Reshaping a nanobody against a CENP-V/GFA domain

The surface this nanobody covers, on a CENP-V/GFA domain-containing protein from Caulobacterales, is built largely from strands bearing aromatic and aliphatic side chains. Loops and short helical stretches add polar and charged groups. The structures and binding outcomes here are all computational predictions, and none has been measured experimentally.

Target sequence: MATHQGGCQCGQVRYTVEVELDNLITCNCSRCGKLGSILAFAPASAFTLQQGGEALTEYRFNTHKISHLFCQTCGIESFGRGVGPGGAEMAAINVRCLDDVDVFALKPHQFDGKSR

Starting nanobody: QVQLQESGGGLVQAGGSLRLSCTASGRILRNYMLGWFRQAPGKDREFVAAIIWSSGLSDNAGSVKGRFTISRDNAKNTVYLQMNSLKPEDTAVYYCAAWNMREAYFGNYEEYWGQGTQVTVSS

This is the structural model for those sequences.
Amino acid sequence: MATHQGGCQCGQVRYTVEVELDNLITCNCSRCGKLGSILAFAPASAFTLQQGGEALTEYRFNTHKISHLFCQTCGIESFGRGVGPGGAEMAAINVRCLDDVDVFALKPHQFDGKSR
Amino acid sequence: QVQLQESGGGLVQAGGSLRLSCTASGRILRNYMLGWFRQAPGKDREFVAAIIWSSGLSDNAGSVKGRFTISRDNAKNTVYLQMNSLKPEDTAVYYCAAWNMREAYFGNYEEYWGQGTQVTVSS
Repeated sequence: MATHQGGCQCGQVRYTVEVELDNLITCNCSRCGKLGSILAFAPASAFTLQQGGEALTEYRFNTHKISHLFCQTCGIESFGRGVGPGGAEMAAINVRCLDDVDVFALKPHQFDGKSR
Repeated sequence: QVQLQESGGGLVQAGGSLRLSCTASGRILRNYMLGWFRQAPGKDREFVAAIIWSSGLSDNAGSVKGRFTISRDNAKNTVYLQMNSLKPEDTAVYYCAAWNMREAYFGNYEEYWGQGTQVTVSS
């Protein structure tokens, strides 16, 4: 398990996260399919937004449980937030946006979000 | 289908310790979170701690931070809650739960709950 740094393209959004990169997904839902994001999940306490909270625009769809956050300047959604039972918070990390990740080496599993 | 069985509850004096166990039967929870929740009489059920089954990354509610530790043993399909420095305010029925964090993120998921185990902390 390793700590990674990541963020948007223009550099305004920056964060660190402790996350494993061996359990990745791609999703075919209407938003994820268009973004091409590759997701890893971490509890909220493993994620620290270092800067750029003011540069984020929030988009919520489908039950208001998913918080899609993208940089208002460059448009990159480098992470999202979700909530499970009893207020258990999590972060969804777009691993394409991590600094030290070789995107071509990633082996994501396909998740069928569209039929949900 | 996942079935969860809690054990380890009981009566303990303030300042004492107790370890709860939650054993899963049925399908393996590779991409799941497992967590502990509690409900005191007359109050809403509240989050205590959760752990990602595959990675072991965990989170605790602020009210128990530093006193409670969640852990898991993949080989035994079991999640533990080590409760130290117990206070009368920790008295509650403790529930184990499991959910698929990926499906929860996308807004449509199943929650699996155990029957609960009583923890009573006397002053």

Residues are numbered sequentially along each chain, without an antibody numbering scheme. Each step alters the running best, and its changes are dropped unless stated otherwise.

Problem: What does Tyr105→Trp/Phe106→Tyr do in CDR3, the nanobody's third binding loop?

Solution: The modelled interface improves, and both changes carry forward. Trp105 keeps target Phe41, Ile66, Arg81 and Ala92, gives up Gly82 and adds Leu39, His68 and Gly80. Tyr106 gains target Cys29 but loses Ile25, Ile66 and a backbone hydrogen bond to Asn62. The larger ring at 105 may fill its mostly nonpolar site better, though neither change is tested alone.

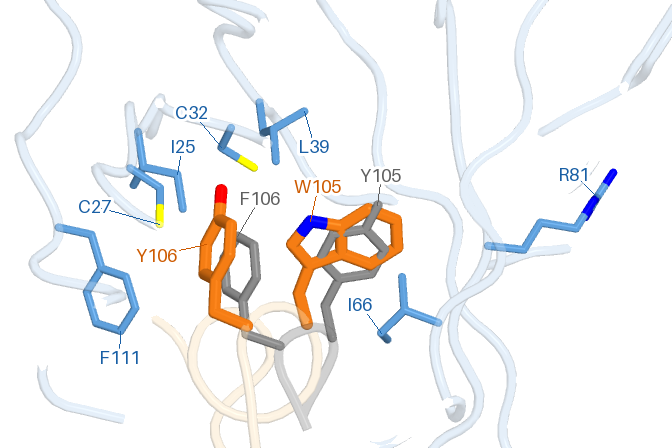
Tyr105→Trp/Phe106→Tyr, with old side chains in gray, new ones in orange, and target residues including Leu39, Ile66 and Phe111 in blue. Dashes in these pictures mark polar contacts in a single prediction; a bond that most other predictions lack is treated as absent in the text.

Problem: How does Asp59→Glu/Trp105→His, spanning CDR2 and CDR3, fare?

Solution: It brings a predicted loss. Asp59 hydrogen-bonds to target Ser45, and glutamate lengthens that side chain, while histidine is smaller and more polar than Trp105. The variant cannot be placed reliably, so its contacts are unknown.

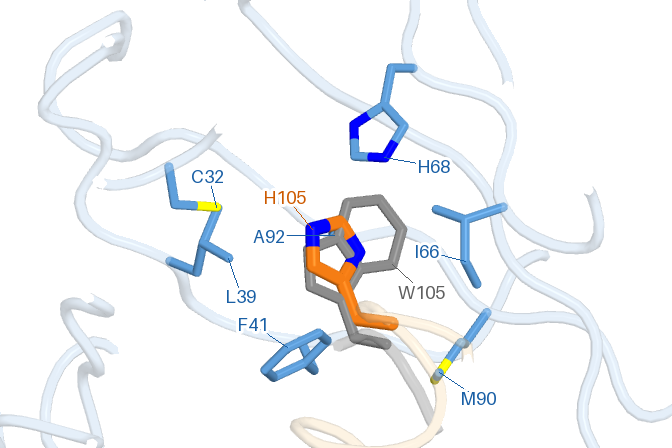
Trp105→His with target Leu39, Phe41, Ile66 and His68.

Problem: What about two phenylalanines in CDR3, Trp105→Phe/Tyr106→Phe?

Solution: The modelled interaction gets weaker. Phe105 lacks tryptophan's contacts with target Leu39, His68 and Gly80, while Phe106 trades target Cys29 and Leu39 for Ile25 and Ile66. Binder Asn31 also loses its hydrogen bond to target Asn23. Reduced reach at 105 may contribute.

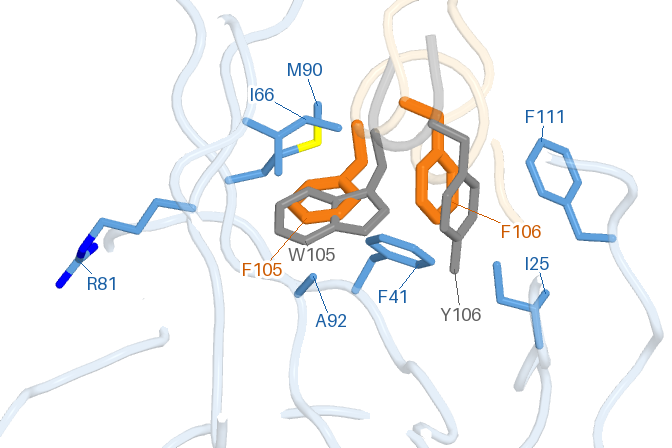
Trp105→Phe/Tyr106→Phe with target Ile25, Phe41, Ile66 and Phe111.

Problem: Does Leu29→Asp in CDR1 matter?

Solution: It is predicted to be harmless, with no clear benefit. Neither side chain makes lasting contact with the target, which probably explains why a new charge is tolerated.

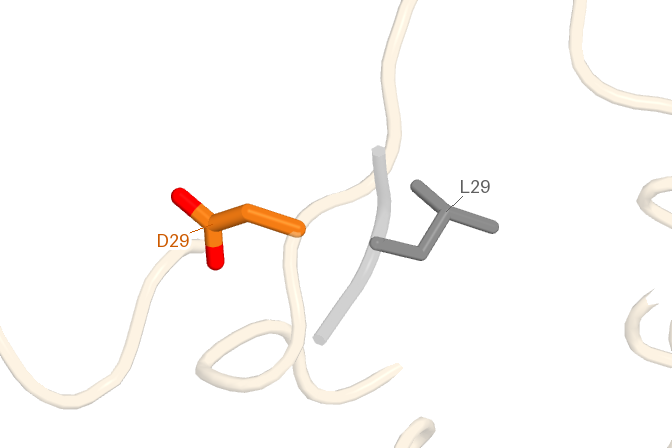
Leu29→Asp, with no target residue near enough to draw.

Problem: What follows from Ser58→Lys/Glu103→Pro, in CDR2 and CDR3?

Solution: A large predicted loss follows. In the running best, Ser58 only grazes target Pro43 and Ser45, and Glu103 grazes target Phe111. Such light contacts do not explain the result, and the variant's placement is uncertain. Proline might restrict the shape of CDR3.

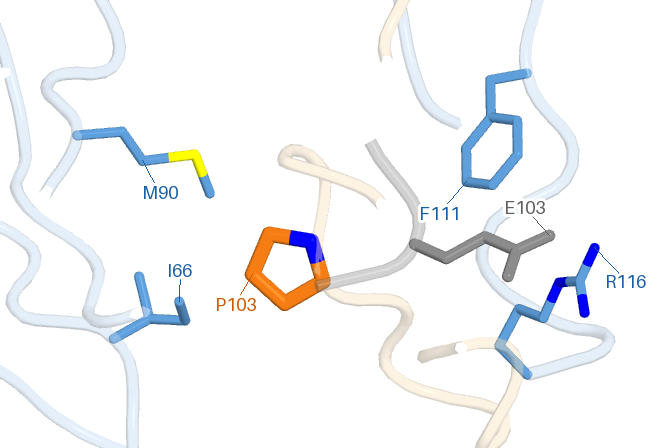
Glu103→Pro laid onto the earlier design's pose, with target Phe111 and Arg116.

Problem: How does CDR3 take Trp105→Phe/Glu111→Ser?

Solution: The modelled interface deteriorates. Phe105 again misses target Leu39 and His68, and the short Ser111 only brushes target Pro85, against which glutamate rests. A new salt bridge from binder Arg30 to target Asp22 apparently does not make up for the lost packing.

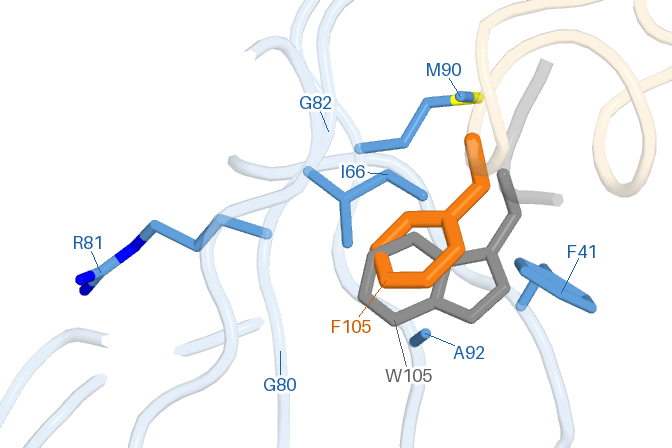
Trp105→Phe with target Phe41, Ile66, Arg81 and Ala92.

Problem: What happens with Ser55→Tyr/Trp105→Lys, in CDR2 and CDR3?

Solution: The pair is predicted to be very harmful. Tyrosine adds bulk where Ser55 meets target Glu20, and lysine replaces a well-packed ring with a flexible, charged chain. Either could disrupt the fit, but no dependable arrangement emerges to show how.

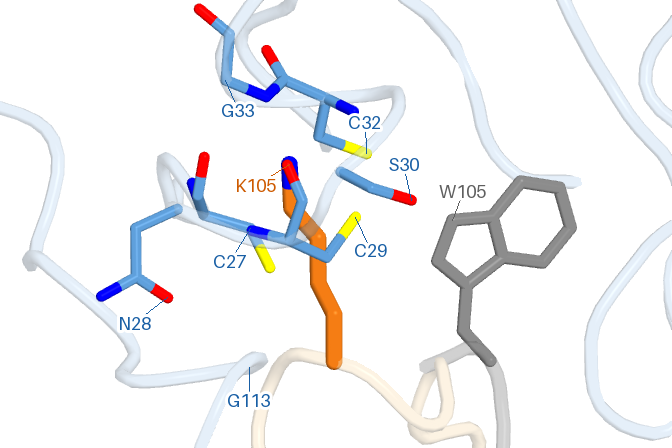
Trp105→Lys laid onto the earlier design's pose, with target Cys27, Cys29 and Cys32.

Problem: What is the effect of Leu57→His/Ala104→Tyr, in the same two loops?

Solution: The result is a predicted loss. Leu57 lies against target Met1, Glu18 and Pro43, while Ala104 skims target Ile66 and Met90. Histidine may pack less well and tyrosine may lack room, though the variant's position is too uncertain to tell.

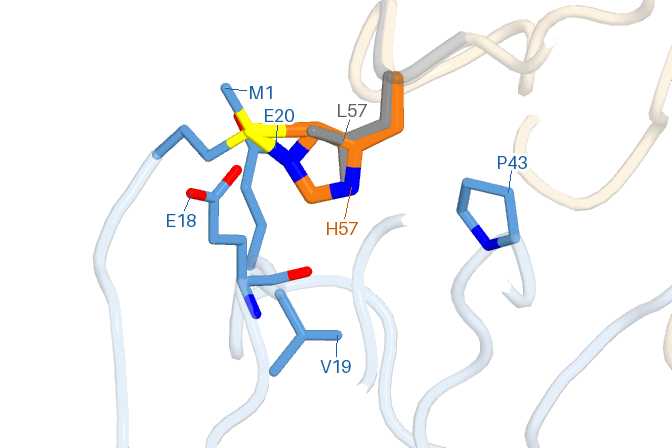
Leu57→His with target Met1, Glu18 and Pro43.

Problem: How does CDR2 respond to Ser54→Arg/Asp59→Ile?

Solution: The modelled interaction weakens. Ser54 sits at the fringe of target Asn23, and arginine is much bulkier. Isoleucine's side chain cannot reproduce the hydrogen bond from Asp59 to target Ser45. Without a trustworthy model of this complex, both explanations remain tentative.

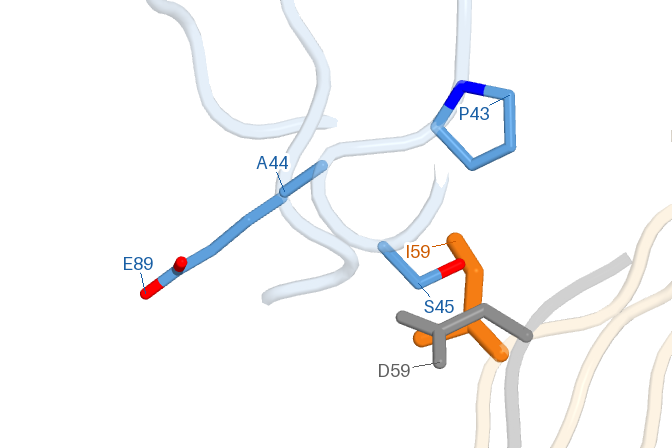
Asp59→Ile with target Pro43, Ala44, Ser45 and Glu89.

Problem: What comes of Asn31→Ser/Arg102→Tyr, in CDR1 and CDR3?

Solution: This is a predicted gain, and both changes join the running best. Ser31 gives up a hydrogen bond to target Asn23, but Tyr102 makes one. It also keeps target Ile25 and Phe111 and adds Phe41, while arginine's hydrogen bond to target His109 disappears. A ring plausibly suits this hydrophobic patch, although the gain belongs to the pair.

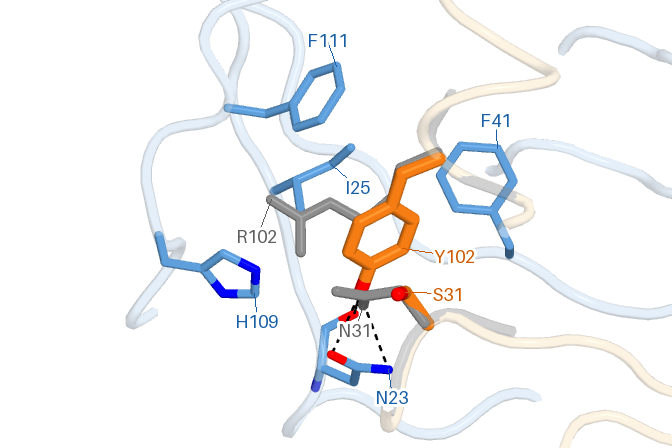
Asn31→Ser/Arg102→Tyr with target Asn23, Ile25, Phe41 and Phe111.

Problem: Where does Arg30→Ser/Tyr102→Arg, also in CDR1 and CDR3, lead?

Solution: The modelled interface deteriorates sharply. Binder position 30 exchanges a salt bridge with target Asp22 for a hydrogen bond to Asn23. Arg102 still meets target Ile25 and Phe41 but loses Phe111 and the Asn23 hydrogen bond. Both changes may contribute.

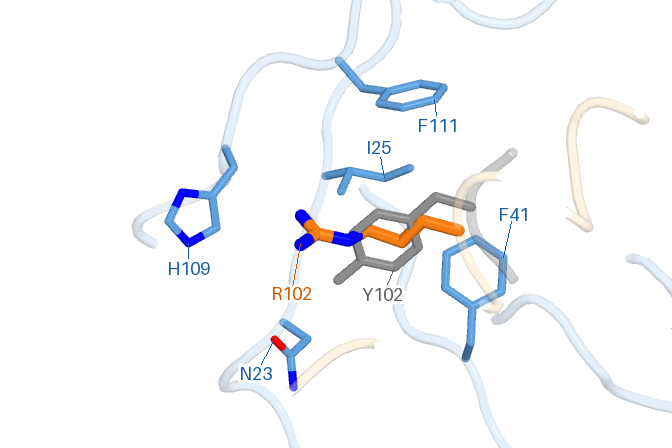
Tyr102→Arg with target Asn23, Ile25, Phe41 and Phe111.

Problem: What does Trp105→His do alone?

Solution: It is predicted to be harmful. Histidine retains target Leu39, Phe41 and Ile66 but loses His68, Gly80, Arg81, Gly82, Met90 and Ala92. This isolated change suggests that a small, polar ring covers too little of the site.

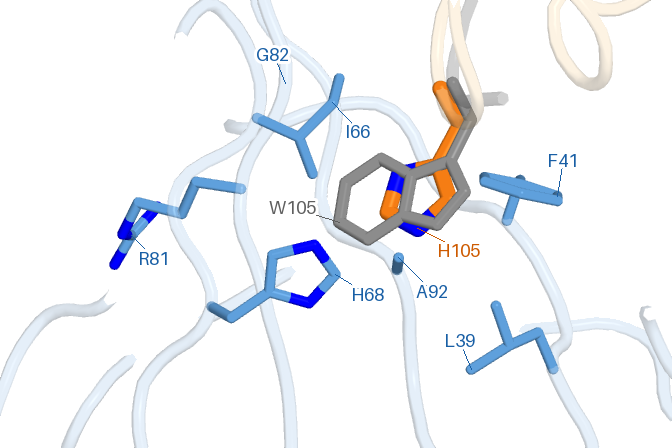
Trp105→His with target Leu39, Phe41, Ile66, His68 and Arg81.

Problem: How about Tyr102→Val/Glu103→Pro, side by side in CDR3?

Solution: The modelled interaction gets much weaker. Valine keeps tyrosine's hydrophobic partners but cannot hydrogen-bond to target Asn23. Proline still touches target Phe111 but forfeits the salt bridge to Arg116. Less bulk, lost charge and a stiffer backbone are all possible causes.

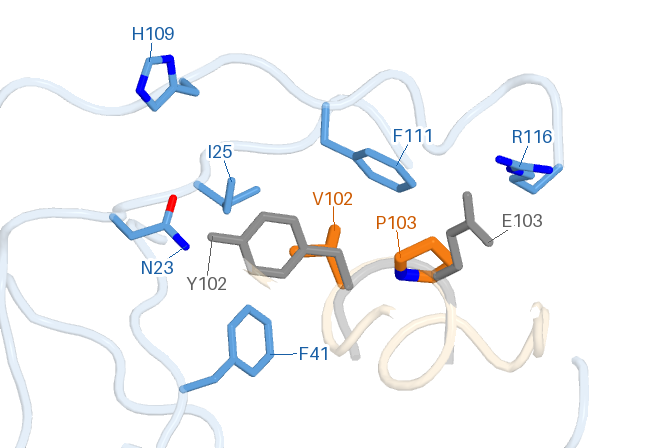
Tyr102→Val/Glu103→Pro with target Asn23, Phe41, Phe111 and Arg116.

Problem: What does Arg30→Gln/Ile52→Tyr bring to CDR1 and CDR2?

Solution: It brings a large predicted loss. Gln30 makes a backbone hydrogen bond to target Asn23 in place of the Asp22 salt bridge. Tyr52 adds target Phe41 and a hydrogen bond to the backbone of Ala42, yet binder Ser58 and Asp59 lose contacts with target Ser45. New contacts may come at the neighbours' expense.

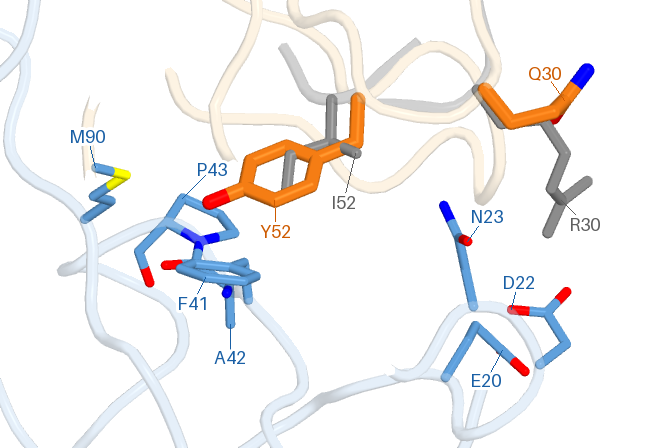
Arg30→Gln/Ile52→Tyr with target Asp22, Asn23, Phe41, Ala42 and Pro43.

Problem: What happens with Tyr102→Trp on its own?

Solution: The modelled interaction gets stronger, and Trp102 carries forward. It loses the hydrogen bond to target Asn23 but keeps Ile25, Phe41 and Phe111 and reaches His109. Meanwhile binder Arg30 engages target Asn23, and binder Ser54 hydrogen-bonds to target Glu20. A broad aromatic face seems more valuable here than tyrosine's hydroxyl.

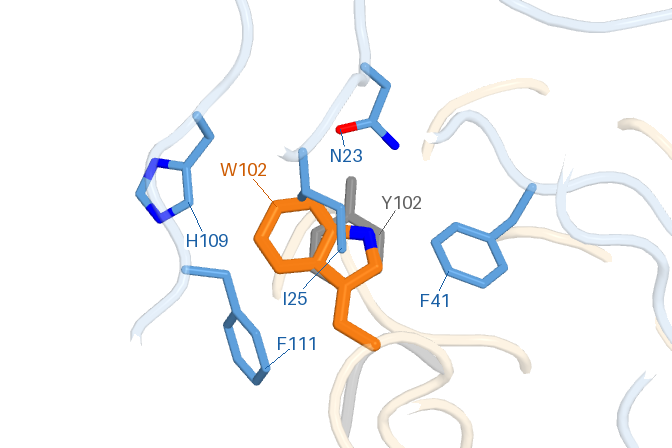
Tyr102→Trp with target Ile25, Phe41, His109 and Phe111.

Problem: How does Arg30→His/Glu103→Ser, in CDR1 and CDR3, turn out?

Solution: It is predicted to be very harmful. His30 hardly reaches target Asn23, to which arginine hydrogen-bonds. Ser103 leaves target Phe111 and reduces the Arg116 salt bridge to a hydrogen bond. Both replacements may be too short, though their effects cannot be separated.

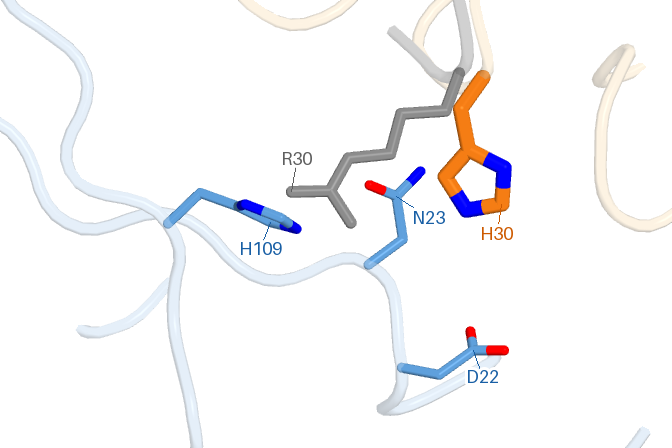
Arg30→His with target Asp22, Asn23 and His109.

Problem: What about Leu34→Met/Trp105→Tyr, in those same loops?

Solution: The modelled interface holds about level, and the running best stays. Neither residue at binder position 34 steadily contacts the target. Tyr105 trades target His68 and Gly80 for Gly82 and Met90 and keeps the rest. Tyrosine thus appears a workable alternative, which cautions against crediting the first step to tryptophan alone.

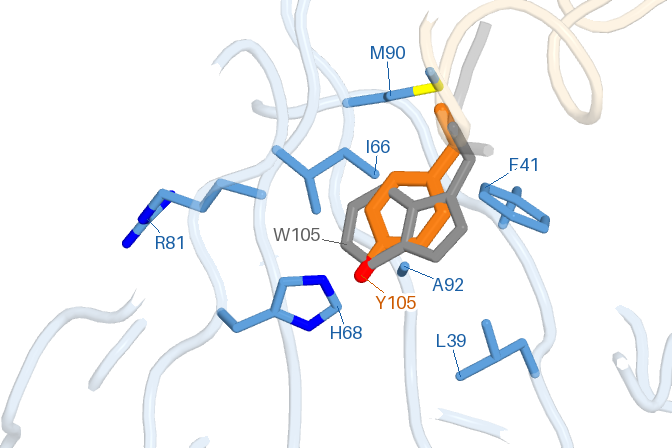
Trp105→Tyr with target Leu39, Phe41, His68 and Met90.

Problem: What does Trp102→Arg do by itself?

Solution: The predicted loss is large. Arginine holds target Ile25 and Phe41 but loses His109 and Phe111, and binder Arg30 and Ser54 lose the contacts gained alongside Trp102. With nothing else changed, this supports a preference for a broad ring over a flexible, charged chain.

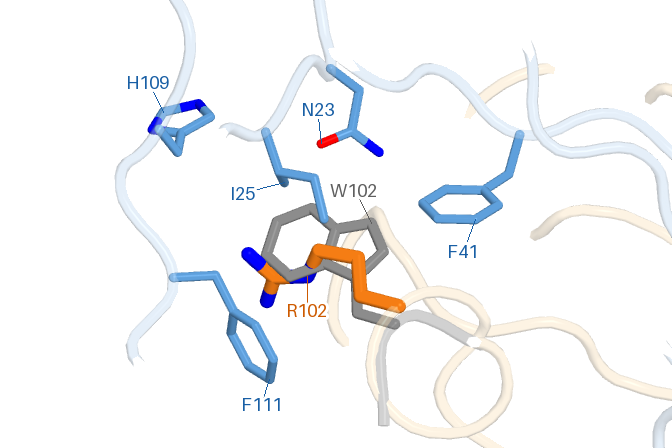
Trp102→Arg with target Ile25, Phe41, His109 and Phe111.

Problem: How does Met101→Leu/Gly107→Tyr play out in CDR3?

Solution: The modelled interface deteriorates. Leucine preserves methionine's contacts with target Phe41 and Met90. Gly107 only skims target Thr63, whereas tyrosine reaches target Phe111, Gly113 and Arg116. However, binder Ser54 and Ser58 lose hydrogen bonds to target Glu20 and Ser45, so the added bulk may shift the nanobody.

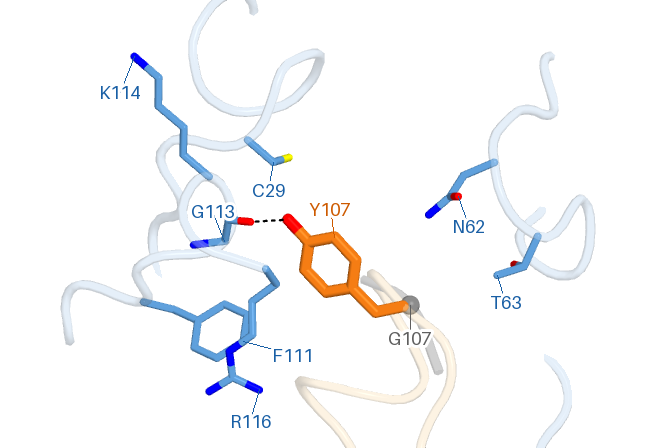
Gly107→Tyr with target Thr63, Phe111, Gly113 and Arg116.

The overall best design carries Asn31→Ser/Arg102→Trp/Tyr105→Trp/Phe106→Tyr. It shows a large predicted gain over the start, with a confidently modelled interface.

Final nanobody: QVQLQESGGGLVQAGGSLRLSCTASGRILRSYMLGWFRQAPGKDREFVAAIIWSSGLSDNAGSVKGRFTISRDNAKNTVYLQMNSLKPEDTAVYYCAAWNMWEAWYGNYEEYWGQGTQVTVSS

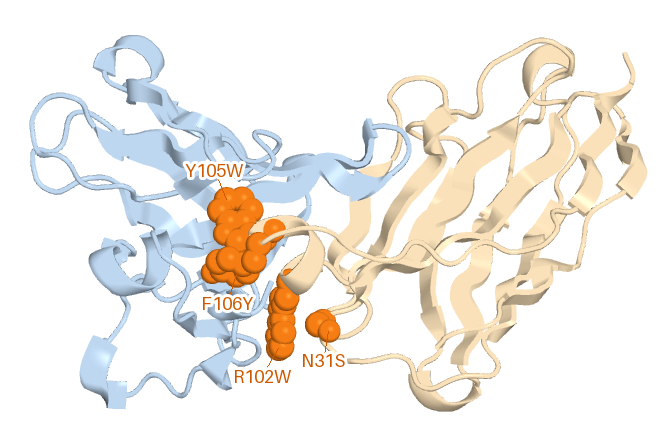
The whole final complex, with the target pale blue, the binder pale orange, and side chains that differ from the start as orange spheres.

Against this target, the predictions favor an aromatic CDR3. Binder position 102 does best with tryptophan, spread across target Ile25, Phe41, His109 and Phe111. Position 105 suits tryptophan or tyrosine against target Leu39, Phe41, Ile66 and Ala92. Binder Tyr106 covers target Cys27, Cys29 and Cys32, although its own contribution is never isolated.

Around that core, the predictions favor keeping binder Arg30 near target Asp22 and Asn23, binder Glu103 paired with target Arg116, and the CDR2 hydrogen bonds to target Glu20 and Ser45. That evidence comes from paired changes and is less certain. The clearest choices to avoid are arginine at 102 and histidine at 105. Phenylalanine or lysine at 105, proline at 103, and tyrosine at 52 or 107 also accompany predicted losses, even where the new side chain touches more of the target.